A phenylalanine sits in a loop of the target, a bacterial MxaD family protein, offering its ring to a binder. Nearby lie other loops and a helix that mixes hydrophobic and acidic side chains.

The target's sequence is: MANVFVTSIIRAPIDRVWEAIRGFNALPDWHPFVEASHIEEGLPSATIGCVRNFQLKETGDTIREQLLALSDTEHSCTYSILAAPIPVSNYVATFRLIPITTTNETLGQWQASFNVRDDERADTTQLVTDIFEEGFASLSKLLNP

We start from this 63-residue minibinder: MSERVEEAKREARELAERADGMSRDEKREALAPYFALYLRAAFKGYLEAAREVRRLMKEVKRR

Structure prediction before any mutation:
């Protein structure tokens, strides 16, 4: 069992941040390493149980992730990995936003839990951490060019 | 992979020498090809290469 927990301050109001990320098919618009994405079976992207199928830039690797929960009230999204080129199983992640009311900014929280072989745990944990950090960095740049 | 990583290490050392004058956004943009290489190495199981590329990227960001 491994856990990743990354937080970041995003210098934008929470409604702007949520608008940018809430669409399950919106990854290519804000995540720096996603080339293209579609929702399998043509389902609406807010459909619980829908699967985003996306390709990474540079490598063309395909990743499939399933939407498990979406809450506009809590500004949160929970998803699992169905297929990816990383050595994890039982991967569940949650992206959550919290308003920083004194500055009208946003605290982003991204966490994941997964199973991984002992000899791959440290490297895999670091990889997921780095991906979350780069996602936050790109999102911040998108909203504060 | 091995040759591309060695080339990237030389390029990253040169970038690190000039990083003091770069903004955070300029550094991120300059480092984007190396993060792609890091992901590729890690996804293919070249863990030592992935660690080395990651180390160089952190050095540039720290400057």
């Amino acid at each position: 069992m491994a856990n990743v927990f990354v937080t970041s301050i995003i210098r934008a109001p929470i409604d702007r941040v949520w608008e940018a990320i809430r669409g399950f098919n919106a990854l290519p618009d804000w995540h720096p390493f996603v080339e293209a994405s579609h929702i399998e079976e043509g389902l609406p992207s807010a459909t619980i149980g829908c699967v985003r199928n996306f390709q990474l830039k540079e490598t063309g690797d395909t990743i499939r992730e399933q939407l498990l929960a979406l809450s506009d009230t809590e500004h949160s999204c929970t998803y699992s990995i169905l297929a990816a080129p990383i050595p994890v199983s039982n991967y569940v992640a949650t992206f959550r936003l919290i308003p920083i009311t004194t500055t009208n900014e946003t605290l982003g929280q991204w966490q994941a839990s997964f199973n991984v072989r002992d000899d791959e745990r440290a490297d895999t944990t670091q990889l997921v951490t780095d991906i979350f950090e780069e996602g936050f960095a790109s999102l911040s740049k998108l909203l504060n060019p | 992979m091995s040759e591309r990583v060695e080339e990237a290490k030389r390029e990253a050392r040169e970038l690190a020498e000039r990083a003091d004058g770069m903004s955070r956004d300029e550094k991120r943009e300059a480092l984007a090809p190396y993060f792609a290489l890091y992901l590729r190495a890690a996804f293919k199981g070249y863990l030592e290469a992935a660690r080395e590329v990651r180390r160089l990227m952190k050095e540039v960001k720290r400057r």

The binder's second helix lies against that phenylalanine, F33, and the target's L127 and I131, while its third helix forms salt bridges with the target's D123, D130 and E134. All structures here are computed, and every effect on binding comes from calculation rather than experiment.

Each mutant is compared with the parent sequence, the best binder design so far, and replaces it only by ranking higher.

## Tyrosine 38

What happens with Y38A, in the binder's second helix? The mutant ranks lower and cannot be placed reliably on the target. The tyrosine lies against the target's L127 and D130 and hydrogen-bonds to D130. Alanine has neither ring nor hydroxyl, which probably explains the loss.

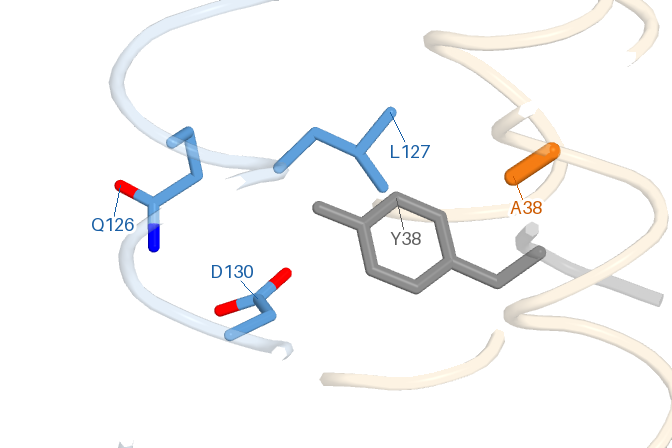
Y38A beside the target's Q126, L127 and D130, with the old side chain gray, the new one orange and target residues blue. Only one of the repeated predictions is pictured each time, with dashes for its possible hydrogen bonds; the description keeps to bonds found in a majority of the models.

## Positions 35, 40 and 51

How does F35H/R40N/R51I fare? It ranks lower, with no trustworthy binding geometry. In the parent sequence, F35 touches the target's F33, D130 and E134, R40 rests on the target's T59, and R51 pairs with its D123. A more polar ring or the missing charge could be responsible.

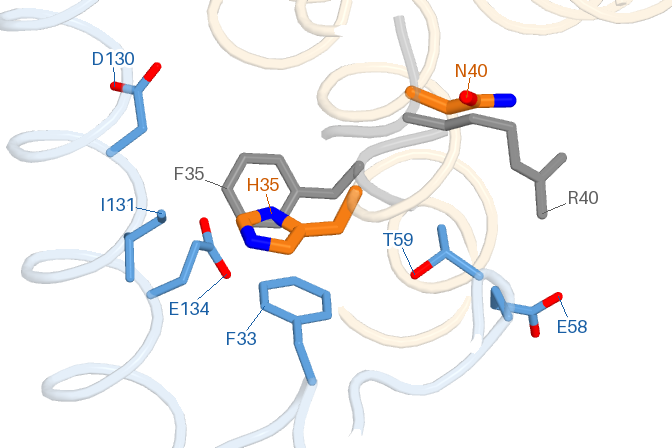
F35H and R40N, laid onto the parent's pose, near the target's F33, T59 and E134.

## Methionine and glycine

Can F43M/R51G improve the fit? The pair is predicted to be harmful, and the docking becomes uncertain. The binder's F43 nestles among the target's L56, P85, I86 and L127, where a flexible methionine may fit less snugly. Glycine also removes the charge facing the target's D123 and tends to loosen helices.

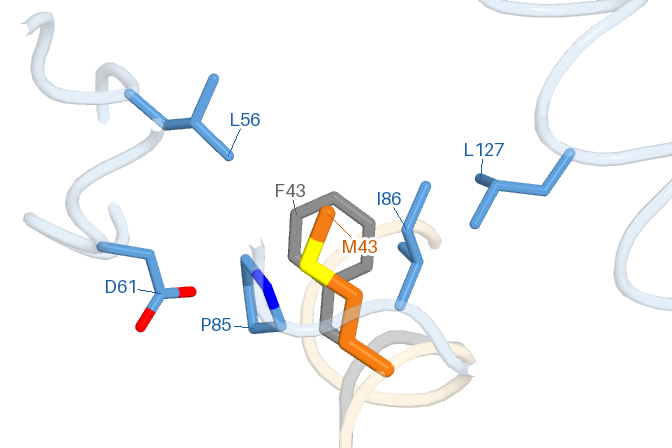
F43M with the target's L56, P85, I86 and L127.

## Along the second helix

What about D25Y/F35M/Y38H? This mutant ranks lower, without a dependable placement. It alters the binder's contact with the target's K141 at position 25, and replaces the rings at 35 and 38 that both touch the target's D130. Their separate effects are unknown.

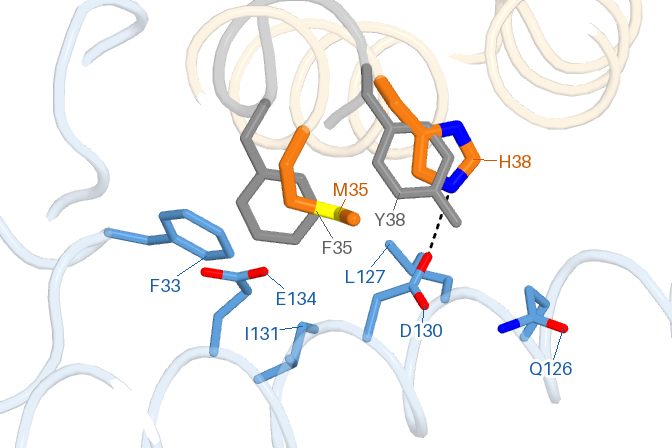
F35M and Y38H near the target's F33, L127 and D130.

## Facing the loops

Where does R40G/F43H land? It ranks below the parent sequence, and its position on the target is unresolved. Glycine leaves no side chain to meet the target's T59, while histidine brings polar nitrogens to the hydrophobic patch around the target's L56 and I86. Either might be costly.

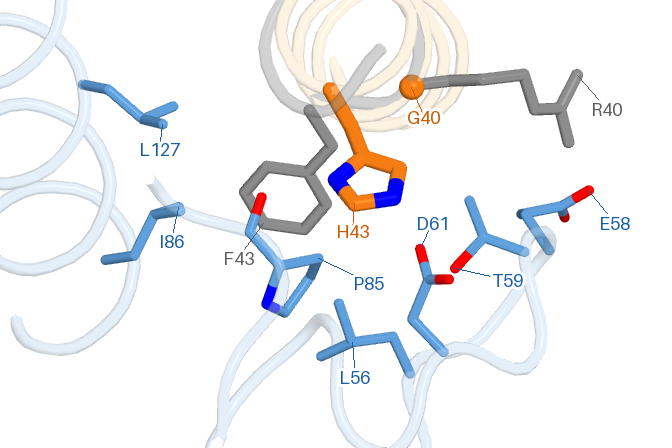
R40G and F43H, laid onto the parent's pose, near the target's L56, T59 and I86.

## Arginine 40

What does R40I do alone? It ranks far higher and becomes the parent sequence. Arginine touches only the target's T59, whereas isoleucine also meets the target's E58. A compact hydrophobic side chain plausibly sits better against this loop.

Elsewhere, the binder's R28 gains contact with the target's E134, and its E29 pairs with the target's K141. The binder's D25 loses K141, and its K61 loses the salt bridge to E134.

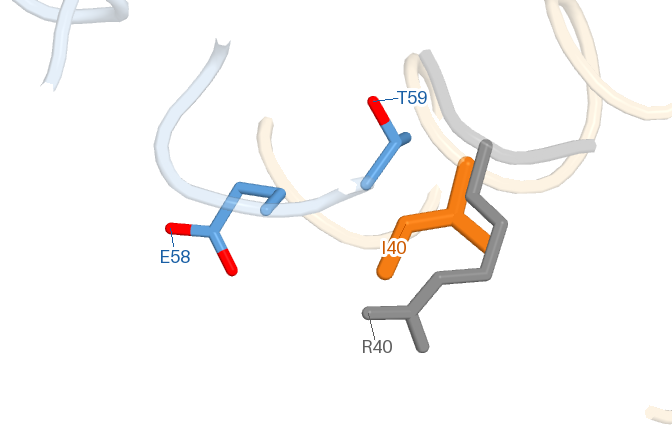
R40I beside the target's E58 and T59.

## Lysine 58

Does K58M, in the binder's third helix, make a difference? It is predicted to be helpful and is carried forward. Neither side chain touches the target consistently. The binder's R54 gains packing against the target's D130, while its E29 loses the bridge to the target's K141. These contacts do not clearly explain the gain.

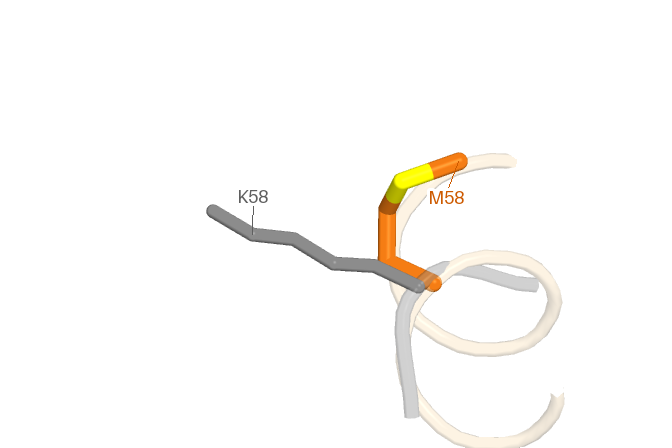
K58M, with no target residue close enough to draw.

## Positions 15, 41 and 42

How about L15I/A41L/A42G? The combination ranks lower. The binder's positions 15 and 41 make no lasting target contact before or after. A42 rests on the target's L127, which glycine only grazes, and the binder's I40 loses the target's E58.

New contacts from the binder's F43 to the target's I131, and from its L47 and R51 to the target's D123, evidently do not compensate. Glycine may leave a gap or weaken the helix.

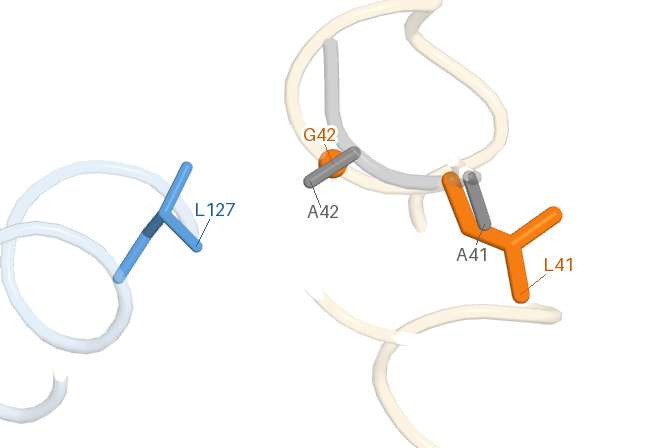
A41L and A42G near the target's L127.

## Aspartate and valine

What follows from R28D/A36V? The mutant ranks far lower, and no convincing complex emerges. The binder's R28 bridges to the target's E134 and touches its A137, so aspartate probably turns attraction into repulsion. Valine also adds a branch where A36 meets the target's E58, with an effect we cannot separate.

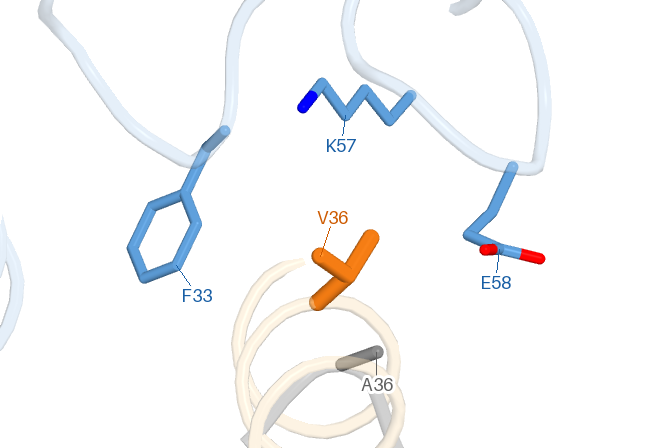
A36V near the target's F33, K57 and E58.

## Similar side chains

Are the conservative swaps I40V/R51K/R54K tolerated? They are predicted to be very harmful, leaving the binding mode in doubt. Valine shortens the side chain lying on the target's E58 and T59. The lysines keep the charge, but may not reproduce the arginines' salt bridges to the target's D123 and D130.

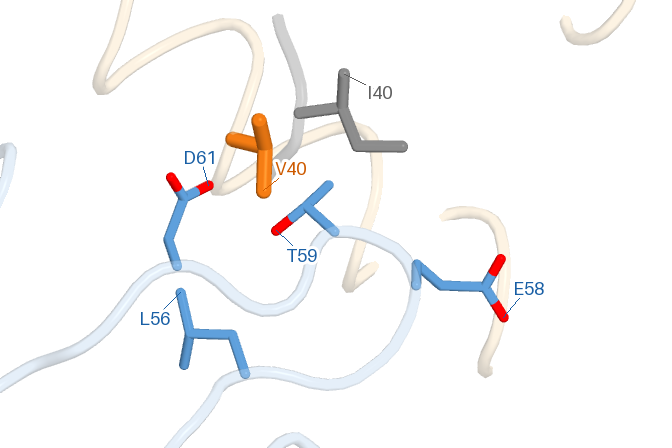
I40V near the target's E58 and T59.

## Leucine at 38

Can Y38L stand in for the tyrosine? It ranks far lower, with no reliable pose. Leucine could in principle cover the target's L127, but cannot hydrogen-bond to its D130. Together with the alanine result, this suggests that the position needs tyrosine's ring, its hydroxyl or both.

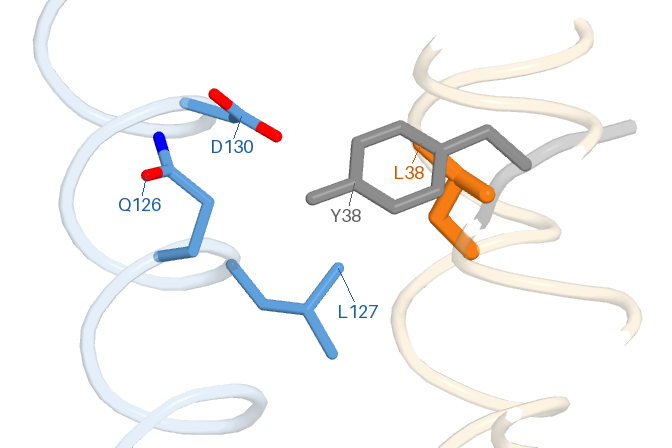
Y38L beside the target's Q126, L127 and D130.

## First and third helices

What comes of A12I/L47F? The pair ranks higher and joins the parent sequence. The binder's position 12 stays out of steady contact. L47 by now only brushes the target's D123, whereas phenylalanine lies against both D123 and the target's E120.

The binder's K61 regains its bridge to the target's E134, though its I40 loses the target's E58. The ring's greater reach is a plausible cause, but A12I may contribute within the fold.

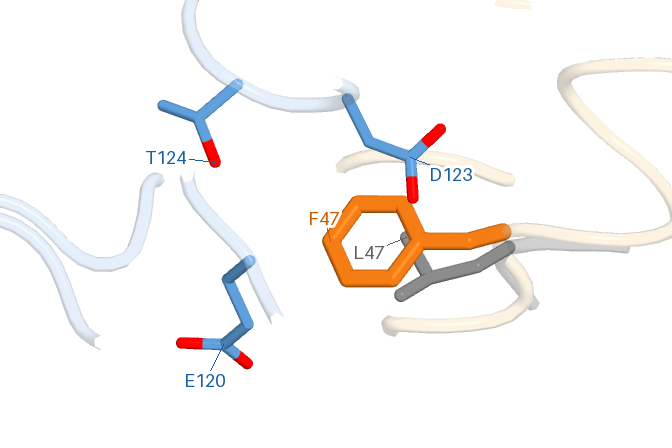
L47F with the target's E120, D123 and T124.

## The aromatic positions

How does the binder respond to F35E/Y38K/F43Y? It ranks far lower and has no well-defined placement. Glutamate replaces a ring next to the target's acidic D130 and E134, lysine replaces the ring on its L127, and tyrosine adds a hydroxyl near its P85 and I86. Any of these could disrupt the hydrophobic contact.

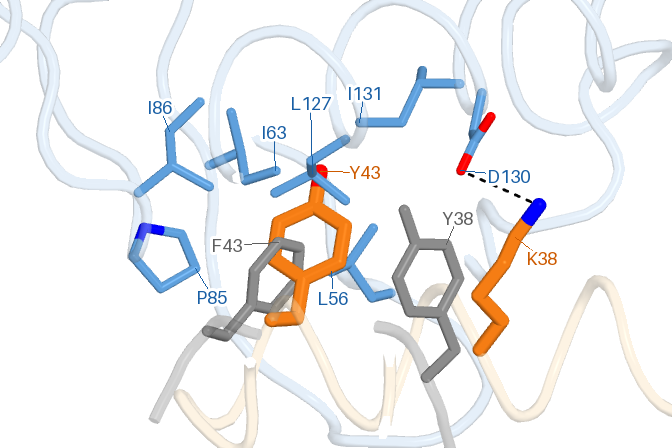
Y38K and F43Y near the target's I86, L127 and D130.

## Isoleucine at 43

Is F43I a workable exchange? It is predicted to be harmful. Phenylalanine spans the target's L56, P85, I86 and L127, but isoleucine retains only P85. Hydrophobicity alone seems insufficient here, and the ring's size and shape probably matter.

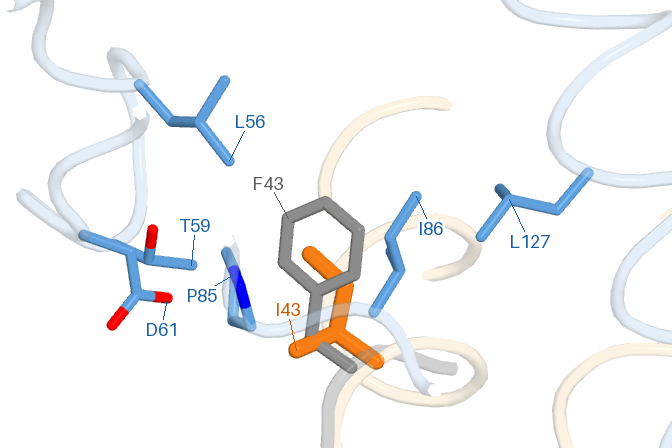
F43I among the target's L56, P85, I86 and L127.

## Positions 35, 39 and 40

What do you expect of F35H/L39M/I40N? It ranks far lower. Histidine keeps the target's F33 and E134 but loses its D130, and the binder's R28 loses the target's A137. Yet methionine adds the target's L56 and L127 to leucine's F33 and I131, and asparagine gains a hydrogen bond to the target's T59.

Added contacts need not mean a better design. The polar groups at 35 and 40 may cost more to shield from water than they repay.

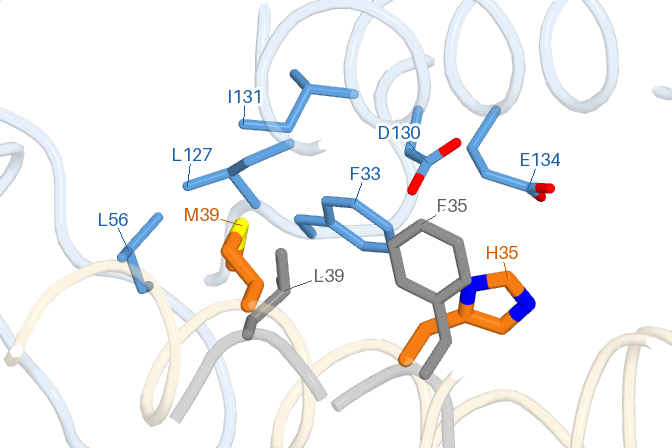
F35H and L39M near the target's F33, L127 and I131.

## Aliphatic side chains

And A36L/L39I/A42V? This mutant ranks higher, and all its mutations are kept. Alanine at 36 touches only the target's E58, while leucine also reaches the target's F33 and K57. Isoleucine at 39 holds the target's F33 and I131 and adds its L127, which valine at 42 continues to touch.

The binder's F35 also picks up the target's I131. Fuller hydrophobic packing is the likely explanation, though no single mutation can claim the credit.

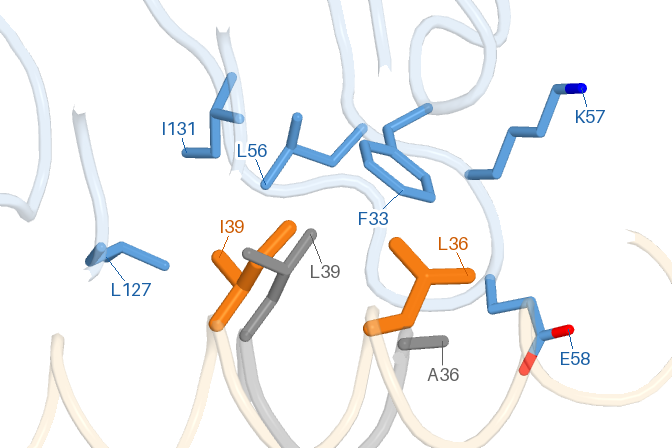
A36L and L39I near the target's F33, K57, E58 and L127.

## Lysine at 36

With the target's E58 nearby, how does L36K do? It is predicted to be very harmful. Lysine forms a salt bridge with E58 but gives up the target's F33 and K57, and the binder's F35 loses the target's I131. An exposed charge pair seems a poor trade for that packing.

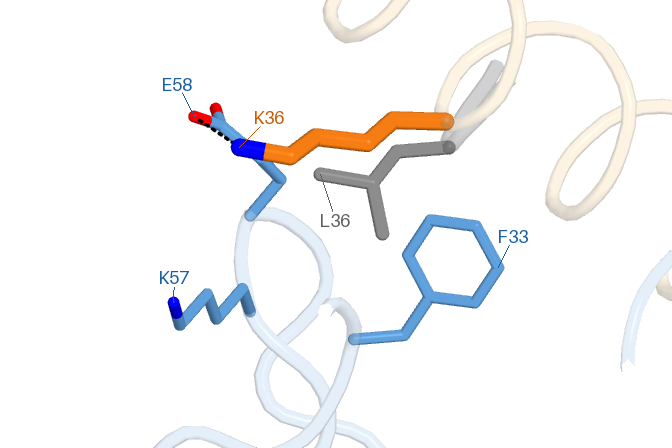
L36K beside the target's F33, K57 and E58.

## Positions 25, 28 and 35

What is the effect of D25E/R28N/F35I? The mutant ranks far lower, and its docking is unreliable. Glutamate keeps the charge facing the target's K141, but asparagine cannot form R28's salt bridge with the target's E134. Isoleucine may also cover the target's F33 and I131 less well than a ring.

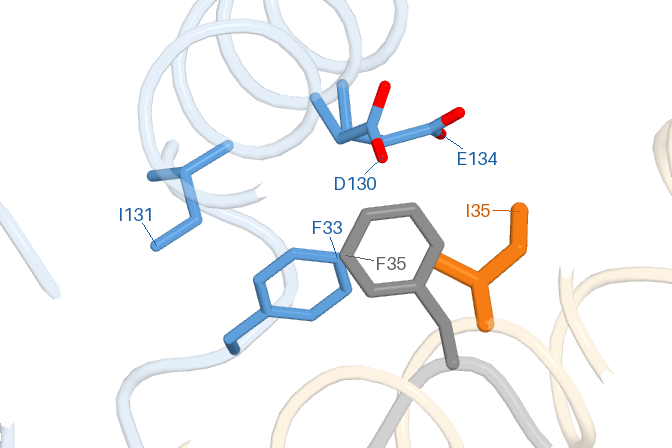
F35I near the target's F33, I131 and E134.

## Positions 28, 35 and 54

Where does R28Y/F35L/R54Q leave us? It ranks far lower, with no credible arrangement on the target. The binder loses the charges that pair with the target's E134 and D130, along with the ring lying against both. These losses may compound one another.

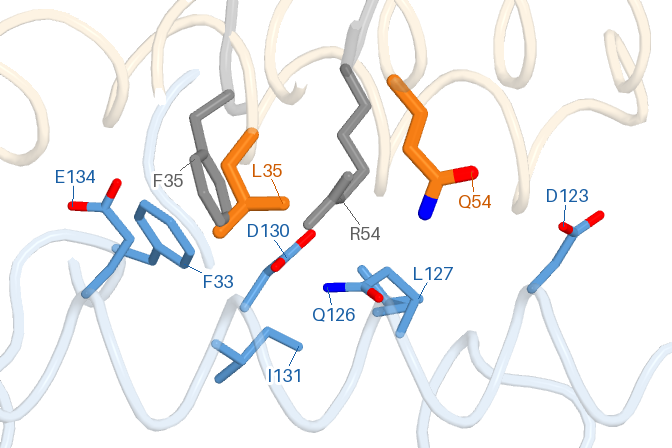
F35L and R54Q near the target's F33, Q126, D130 and E134.

## What the target asks of a binder

The best design carries A12I/A36L/L39I/R40I/A42V/L47F/K58M. It ranks far above the start, and its interface is predicted with confidence.

Its sequence is: MSERVEEAKREIRELAERADGMSRDEKREALAPYFLLYIIAVFKGYFEAAREVRRLMMEVKRR

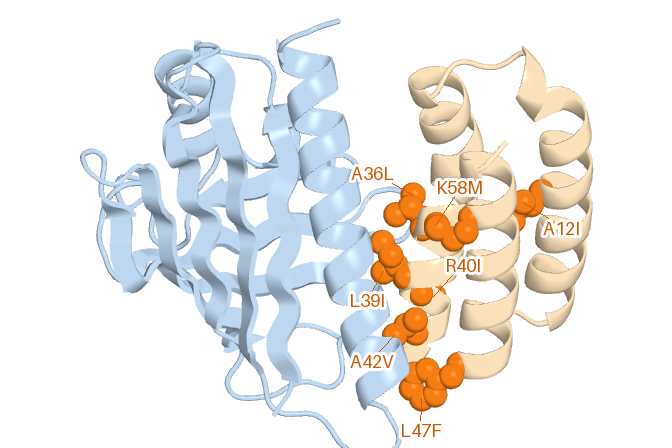
The final complex, with the target pale blue, the binder pale orange and side chains that differ from the start as orange spheres.

The predictions favor a hydrophobic face on the binder's second helix. Single mutations give the clearest support: tyrosine at 38 for the target's L127 and D130, phenylalanine at 43 for its L56, P85, I86 and L127, isoleucine at 40 against its T59, and leucine rather than lysine at 36 beside its F33.

Combined mutations suggest keeping F35, I39 and V42 over the target's hydrophobic patch of F33, L127 and I131, with F47 reaching toward its E120 and D123. Around this face, the models favor the binder's R28, R51 and R54 opposite the target's E134, D123 and D130, respectively, although none was tested alone.

The predictions argue against replacing the rings at 35, 38 and 43, putting glycine in the interface helices, or stripping away those arginines. They also warn against trading hydrophobic packing for a new salt bridge or hydrogen bond.